Scientist: The target is a HEPN domain-containing protein, with this sequence: MMRRYRDWLRQAKRKLESAKWDLKGKFYEDACFSSQQAAELAAKAFLERRGMAEIGYSIFFLLSRVQDIPEDLLEKAKVLDRYYILTRYPNGFDRGAPMDYFEEKTAKEAIKFAENIIGFIAREIE

The starting design is a 65-residue minibinder: SREEAIEIVEEMVDVVQEAGKDDPELHPEVWQRLEELAARLLGRNPDDPESVKREFEEFKRELSQ

A model of the two together, with the target as the first chain:
Amino acid sequence: MMRRYRDWLRQAKRKLESAKWDLKGKFYEDACFSSQQAAELAAKAFLERRGMAEIGYSIFFLLSRVQDIPEDLLEKAKVLDRYYILTRYPNGFDRGAPMDYFEEKTAKEAIKFAENIIGFIAREIE
Amino acid sequence: SREEAIEIVEEMVDVVQEAGKDDPELHPEVWQRLEELAARLLGRNPDDPESVKREFEEFKRELSQ
Repeated sequence: MMRRYRDWLRQAKRKLESAKWDLKGKFYEDACFSSQQAAELAAKAFLERRGMAEIGYSIFFLLSRVQDIPEDLLEKAKVLDRYYILTRYPNGFDRGAPMDYFEEKTAKEAIKFAENIIGFIAREIE
Repeated sequence: SREEAIEIVEEMVDVVQEAGKDDPELHPEVWQRLEELAARLLGRNPDDPESVKREFEEFKRELSQ
């Protein structure tokens, strides 16, 4: 069987770049969603590299199954998990209204958190 | 009420993140339930938030068993 963790980690890095382009384009909710997707792919790559089942969709849950994960990264994963749900229904939020849940600040934070998680995982398994 | 729906979804995510840590096989089911309730709160034809909140409170009780 081909090892898929390297492919998933590569896809995670590519998705993170997509998030950075969304930020530049001022598509802040898309940047948050892409950041969550990037970190989730990296978390699944991490578990696969360690021979663990990638059961689940929560980054926090996936990473919490590994004892050597810094607590700081687990807290960042908690934040990113919200974007999986909250960005899937943009019409339910604020279509063109002045609601500011997804601002530039929020998108920059999501990208930073995803970078931290992906960077840690890459150092551990590349 | 959009703000109310967002607050309920954030609470649901917090609860689900802690649920299933001791039983990993339950996590896909718990997460799918979250997705179902979130769709009913945030989708194009949202349900009454209080109705969804009541179902979530019942689901929370099931998780503590």

Where do they meet?

Colleague: The binder's first two helices lie across a largely helical site. Helix 1 meets target Phe60, Lys78, Asp81, Arg82, Leu86 and Tyr101, while helix 2 runs from target Phe61 past Tyr84 and Ile85 to Tyr89 in a loop. All structures and binding changes here are computed, not measured.

Scientist: How would R2S with L34M change the interaction with the target?

Colleague: The pair is predicted to strengthen it. In helix 1, Arg2 rests against target Gly92 and Phe93, whereas Ser2 only grazes that region. In helix 2, Met34 keeps leucine's contact with target Ile85. This candidate alone can't separate their effects, and both carry forward in the best design so far.

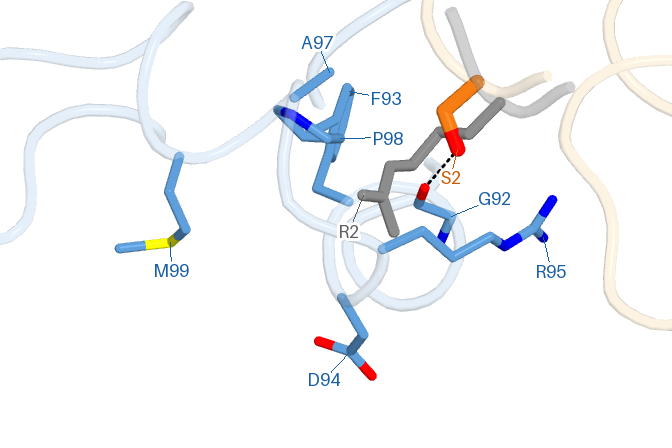
R2S near target Gly92, Phe93 and Arg95, with the old side chain gray, the new one orange and target residues blue. These views use one predicted model apiece and draw its polar contacts as dashes; the text follows the consensus of the predictions, so the two can differ.

Scientist: Does E10Y reduce the binder's affinity?

Colleague: Yes, predicted affinity decreases. Binder Glu10 hydrogen-bonds to target Tyr101 beside Arg82. Tyrosine touches both, plus target Leu86, but loses the hydrogen bond. Extra packing apparently can't replace a well-placed carboxylate.

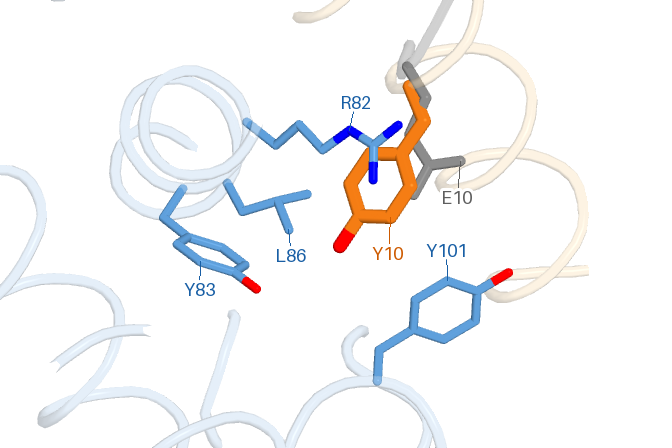
E10Y with target Arg82, Leu86 and Tyr101.

Scientist: What do E10D and A38V do to the strength of the complex?

Colleague: They weaken the modelled complex greatly. The shorter Asp10 forms a salt bridge with target Arg82 but no longer reaches Tyr101. Val38, in helix 2, adds target Tyr89 to alanine's contact with Ile85, while binder Val9 and Val13 lose packing. Either substitution could be responsible.

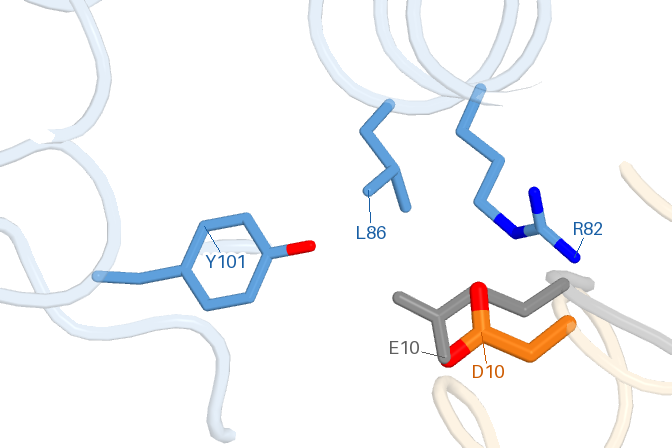
E10D with target Arg82, Leu86 and Tyr101.

Scientist: I'm tempted to drop S2E with H27K from the panel. Would I miss a better binder?

Colleague: No, predicted binding declines sharply. Glu2 finds target Pro98, but in helix 2, His27's packing against target Gly56 and Phe61 gives way to a lysine with no stable partner. The blame can't be divided from this pair.

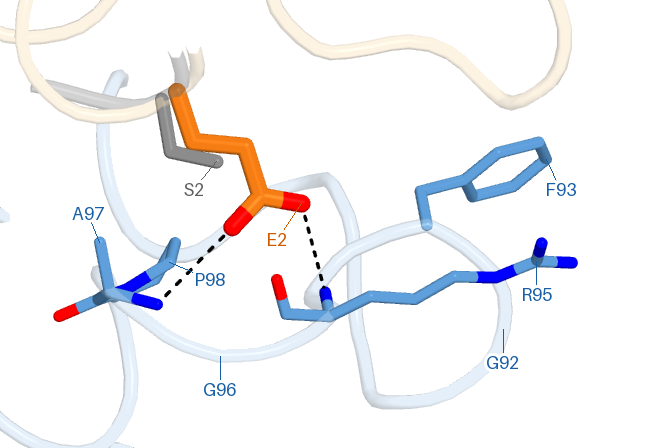
S2E near target Gly92, Arg95 and Pro98.

Scientist: Can you tell me whether H27K alone improves or worsens binding?

Colleague: It worsens predicted binding. Here Lys27 touches target Phe61 and hydrogen-bonds to Ser64, but leaves Gly56, and binder Val13 and Gln17 stop packing against target Asp81. A long, charged side chain may fit poorly here even when it finds a partner.

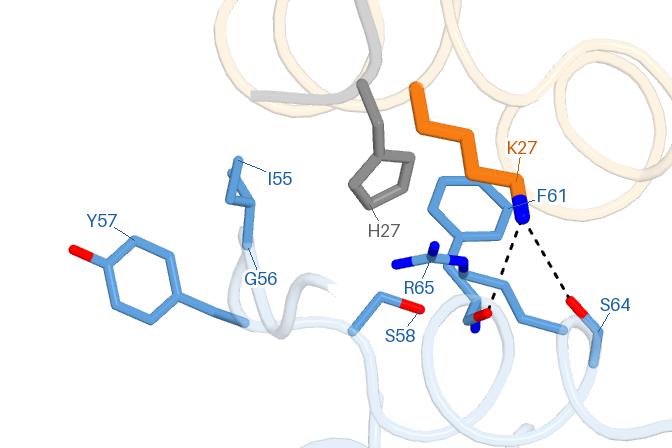
H27K with target Gly56, Phe61 and Ser64.

Scientist: How would I6R with K21Y change the interaction?

Colleague: They would be expected to weaken it severely. In helix 1, Ile6 nestles among target Leu86, Phe93 and Tyr101, while Lys21 only brushes target Phe61. The candidate has no reliable docked arrangement, so its contacts are unknown. Putting a charge into Ile6's hydrophobic patch is a plausible cause, though Tyr21 could contribute.

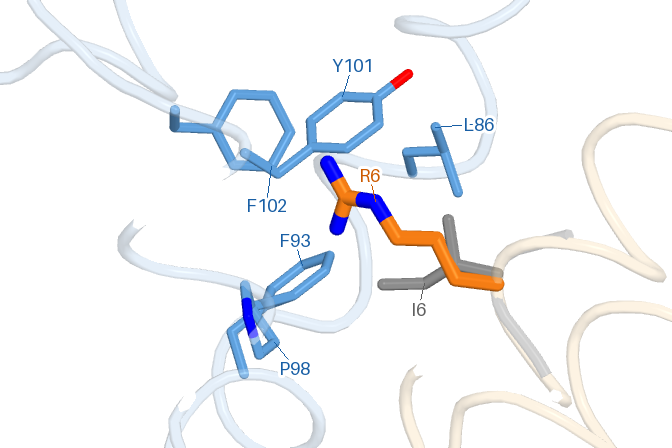
I6R, laid onto the earlier design's pose, near target Leu86, Phe93 and Tyr101.

Scientist: Does I6M reduce affinity?

Colleague: Yes, computed affinity falls. Met6 retains target Leu86 and Tyr101 but trades Phe93 for Ala97 and Pro98. Both side chains are hydrophobic, so isoleucine's compact, branched shape probably matters too.

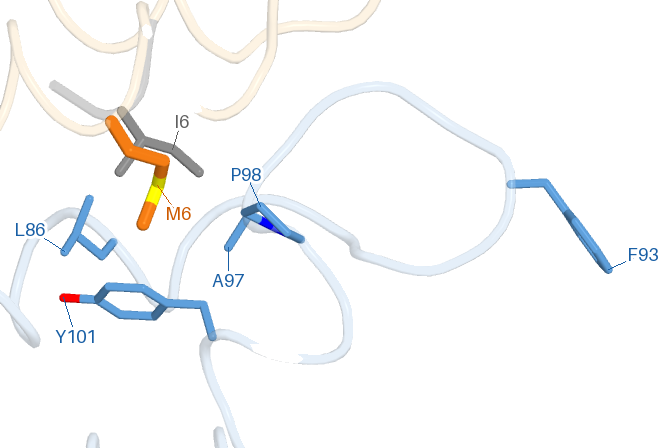
I6M among target Leu86, Phe93, Pro98 and Tyr101.

Scientist: What does S2R do to the strength of the complex?

Colleague: It strengthens it, by prediction. Where serine hardly reached the target, Arg2 hydrogen-bonds to the backbone of target Tyr89 and Pro90, a job suited to its long reach and donor groups. This becomes the best design so far. With the original arginine restored, it differs from the start only by L34M, which isolates that substitution as helpful. Perhaps flexible methionine fits target Ile85 better.

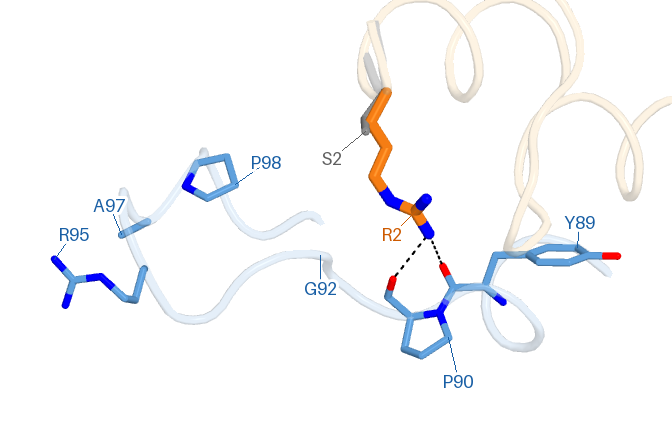
S2R with target Tyr89, Pro90 and Gly92.

Scientist: Would dropping H27K on this new background mean missing a better binder?

Colleague: No, it is predicted to bind far worse. Lys27 gives up histidine's contacts with target Gly56 and Phe61 and settles nowhere on the target. Binder Arg2 also loses its backbone bond to target Tyr89.

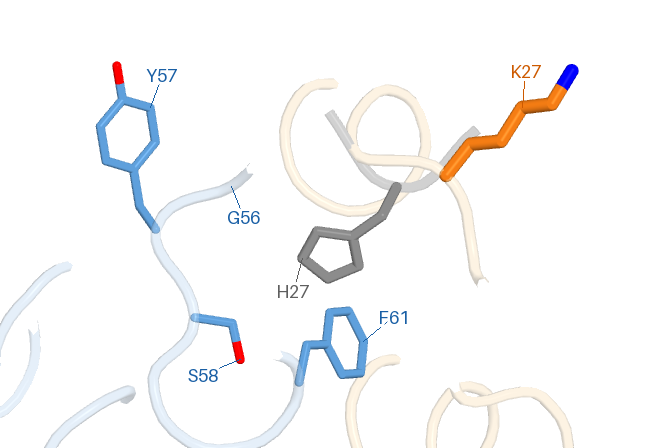
H27K near target Gly56, Ser58 and Phe61.

Scientist: Does V9I improve or worsen binding?

Colleague: It worsens modelled binding. Ile9, in helix 1, meets target Ile85 and Leu86 just as valine does, but binder Glu35 and Ala38 lose touch with target Ile85. The extra carbon may crowd a surface the two helices share.

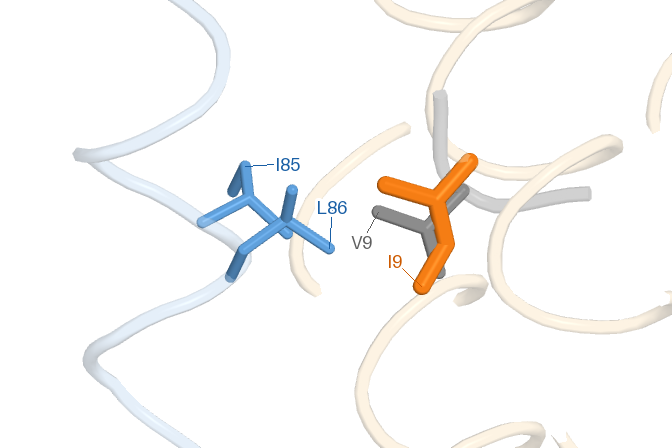
V9I against target Ile85 and Leu86.

Scientist: How would W31F change the interaction?

Colleague: It is predicted to weaken it drastically. Trp31, in helix 2, spans target Tyr57, Ser58, Asp81 and Tyr84. With phenylalanine, the binder can't be placed with any confidence. The smaller ring probably can't bridge that surface.

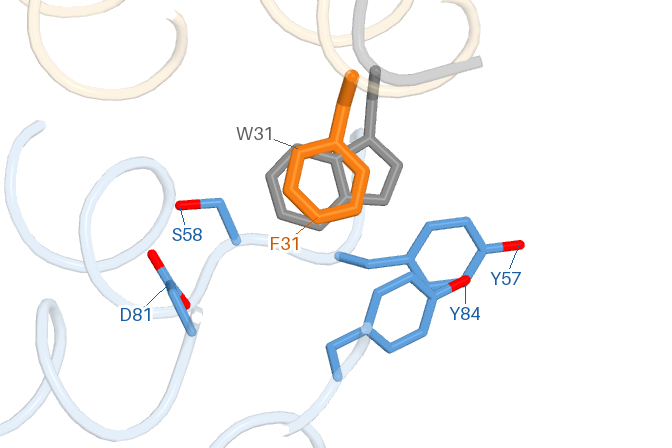
W31F with target Tyr57, Ser58, Asp81 and Tyr84.

Scientist: Do V13Q and Q17N together reduce affinity?

Colleague: Yes, predicted affinity drops steeply. Both sit in helix 1. Gln13 keeps valine's contacts with target Asp81 and Arg82 and adds Ile85. Gln17 hydrogen-bonds to target Asp81 and the Lys78 backbone, whereas the shorter Asn17 bonds to target Ser58 instead. Binder Arg2 and Glu10 lose hydrogen bonds too. Lost reach at position 17 may matter, but neither substitution is isolated.

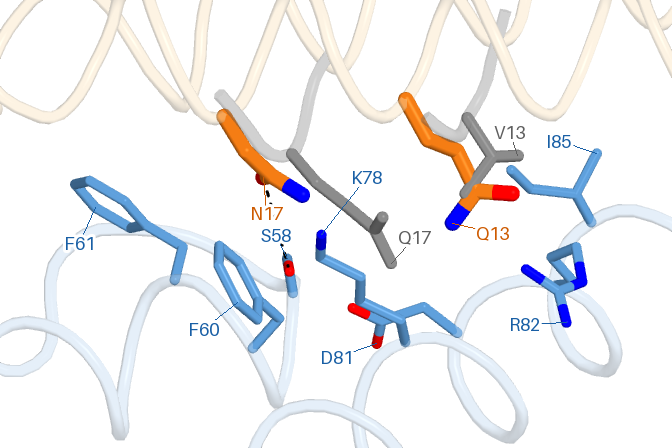
Q17N and V13Q near target Ser58, Lys78, Asp81 and Arg82.

Scientist: What do K21I and R54K do to the strength of the complex?

Colleague: They weaken it greatly in the prediction. Binder Lys21 only skims target Phe61, and Arg54, in helix 3, has no lasting target contact. The candidate yields no trustworthy bound structure, and those sparse contacts don't explain why.

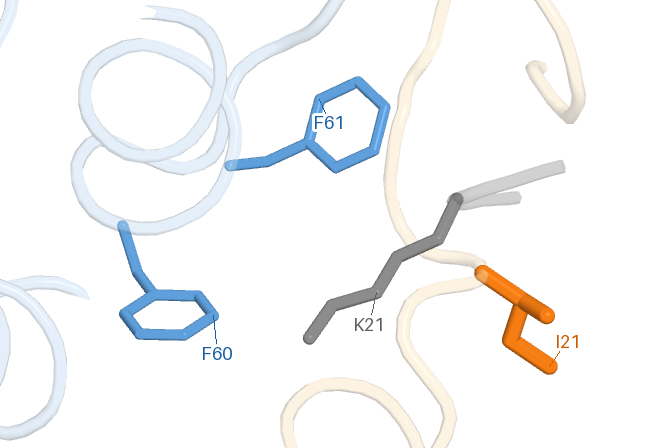
K21I, laid onto the earlier design's pose, beside target Phe60 and Phe61.

Scientist: I'm tempted to leave out A38I. Would I be passing up a better binder?

Colleague: No, expected binding is much poorer. Binder Ala38 touches target Ile85, and isoleucine adds Tyr89. However, binder Val9 loses target Ile85, and Arg2 and Glu10 lose their bonds to target Tyr89 and Tyr101. Bulk here may wedge the interface apart, which would also fit the candidate containing A38V.

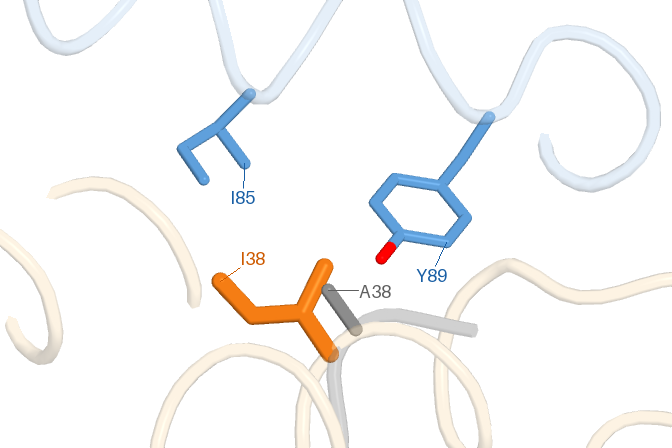
A38I with target Ile85 and Tyr89.

Scientist: Can you tell me whether H27Q improves or worsens binding?

Colleague: It improves predicted binding, giving a new best design so far. Gln27 keeps target Phe61 while letting go of Gly56. Binder Val30 and Trp31 join it on that ring, and Lys21 meets target Phe60, although binder Val13 and Gln17 lose some packing. A neutral amide may let helix 2 settle around the ring in a way lysine doesn't.

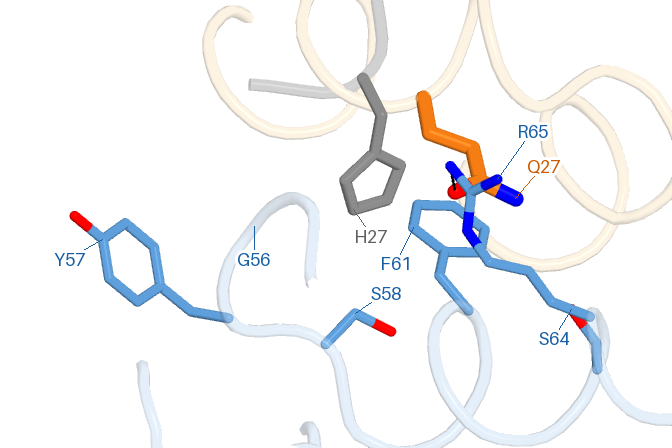
H27Q near target Gly56, Phe61 and Ser64.

Scientist: How would P28V change the interaction?

Colleague: It would weaken it, according to the prediction. Pro28, early in helix 2, lightly brushes target Ile55. Valine reaches target Tyr57, but binder Val30 and Trp31 come off target Phe61, and Lys21 off target Phe60. Proline's rigid backbone may help hold that arrangement.

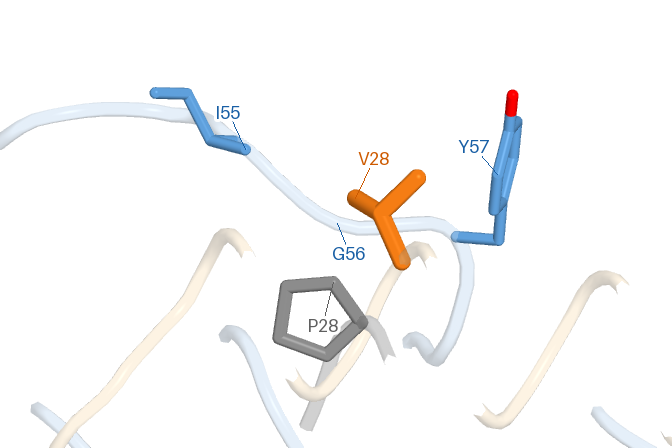
P28V beside target Ile55, Gly56 and Tyr57.

Scientist: Does A39G reduce affinity?

Colleague: No, computed affinity seems steady. Ala39, in helix 2, leans on target Tyr89, which glycine scarcely reaches. Binder Ala38 gains contact with target Ile85, perhaps compensating. With no clear gain, alanine stays.

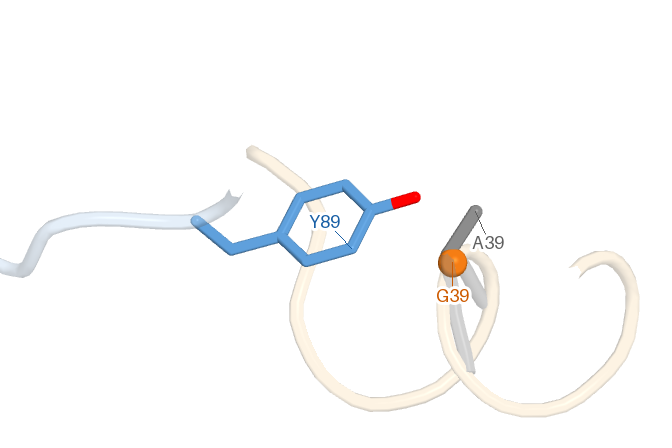
A39G beside target Tyr89.

Scientist: What do D14S and Q27K do to the strength of the complex?

Colleague: They are predicted to weaken it greatly. In helix 1, Asp14 forms a salt bridge with target Arg82, which neutral serine only grazes. Lys27 loses glutamine's contact with target Phe61, and binder Val30 leaves that ring too. Both losses could contribute.

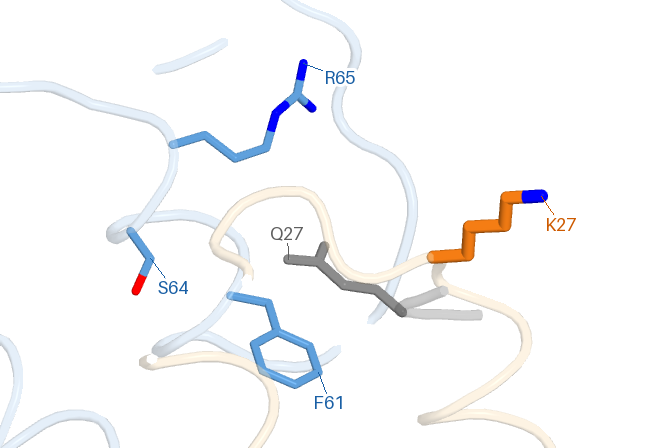
Q27K near target Phe61, Ser64 and Arg65.

Scientist: Which design comes out best overall?

Colleague: The one carrying H27Q and L34M. It is predicted to bind far better than the start, with a confidently modelled interface. Its sequence is: SREEAIEIVEEMVDVVQEAGKDDPELQPEVWQRMEELAARLLGRNPDDPESVKREFEEFKRELSQ

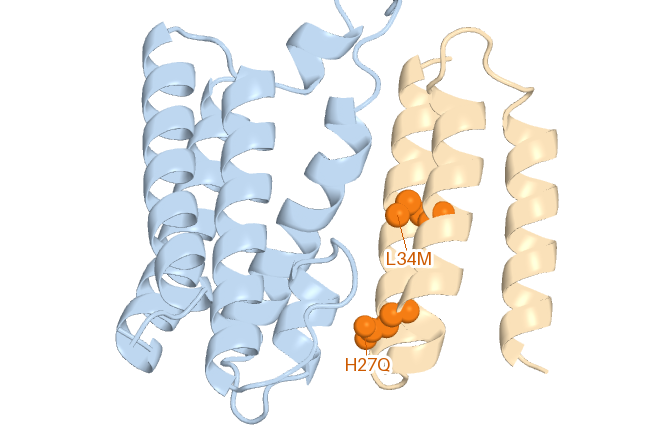
The final complex, with the target pale blue, the binder pale orange and the H27Q and L34M side chains as orange spheres.

Scientist: So what does this target want from a binder?

Colleague: The predictions favor a closely fitted hydrophobic center. That means Ile6 against target Leu86 and Tyr101, Val9 and Met34 against target Ile85, and the broad ring of Trp31 across target Ser58, Phe61, Asp81 and Tyr84. Nearby, they favor neutral Gln27 on target Phe61, with Pro28 retained.

Around that center, they favor polar side chains of the right reach: Arg2 to the target's Tyr89 backbone and Glu10 to target Tyr101. The best design also pairs Asp14 with target Arg82, Gln17 with target Lys78 and Asp81, and Glu35 with target Tyr84 and Arg88, though no candidate isolates these.

They disfavor lysine at binder position 27, a smaller ring at 31 and extra bulk at 9 or 38, while position 39 tolerates glycine. An added contact is often a poor trade when it disturbs packing or hydrogen bonds elsewhere along the two helices.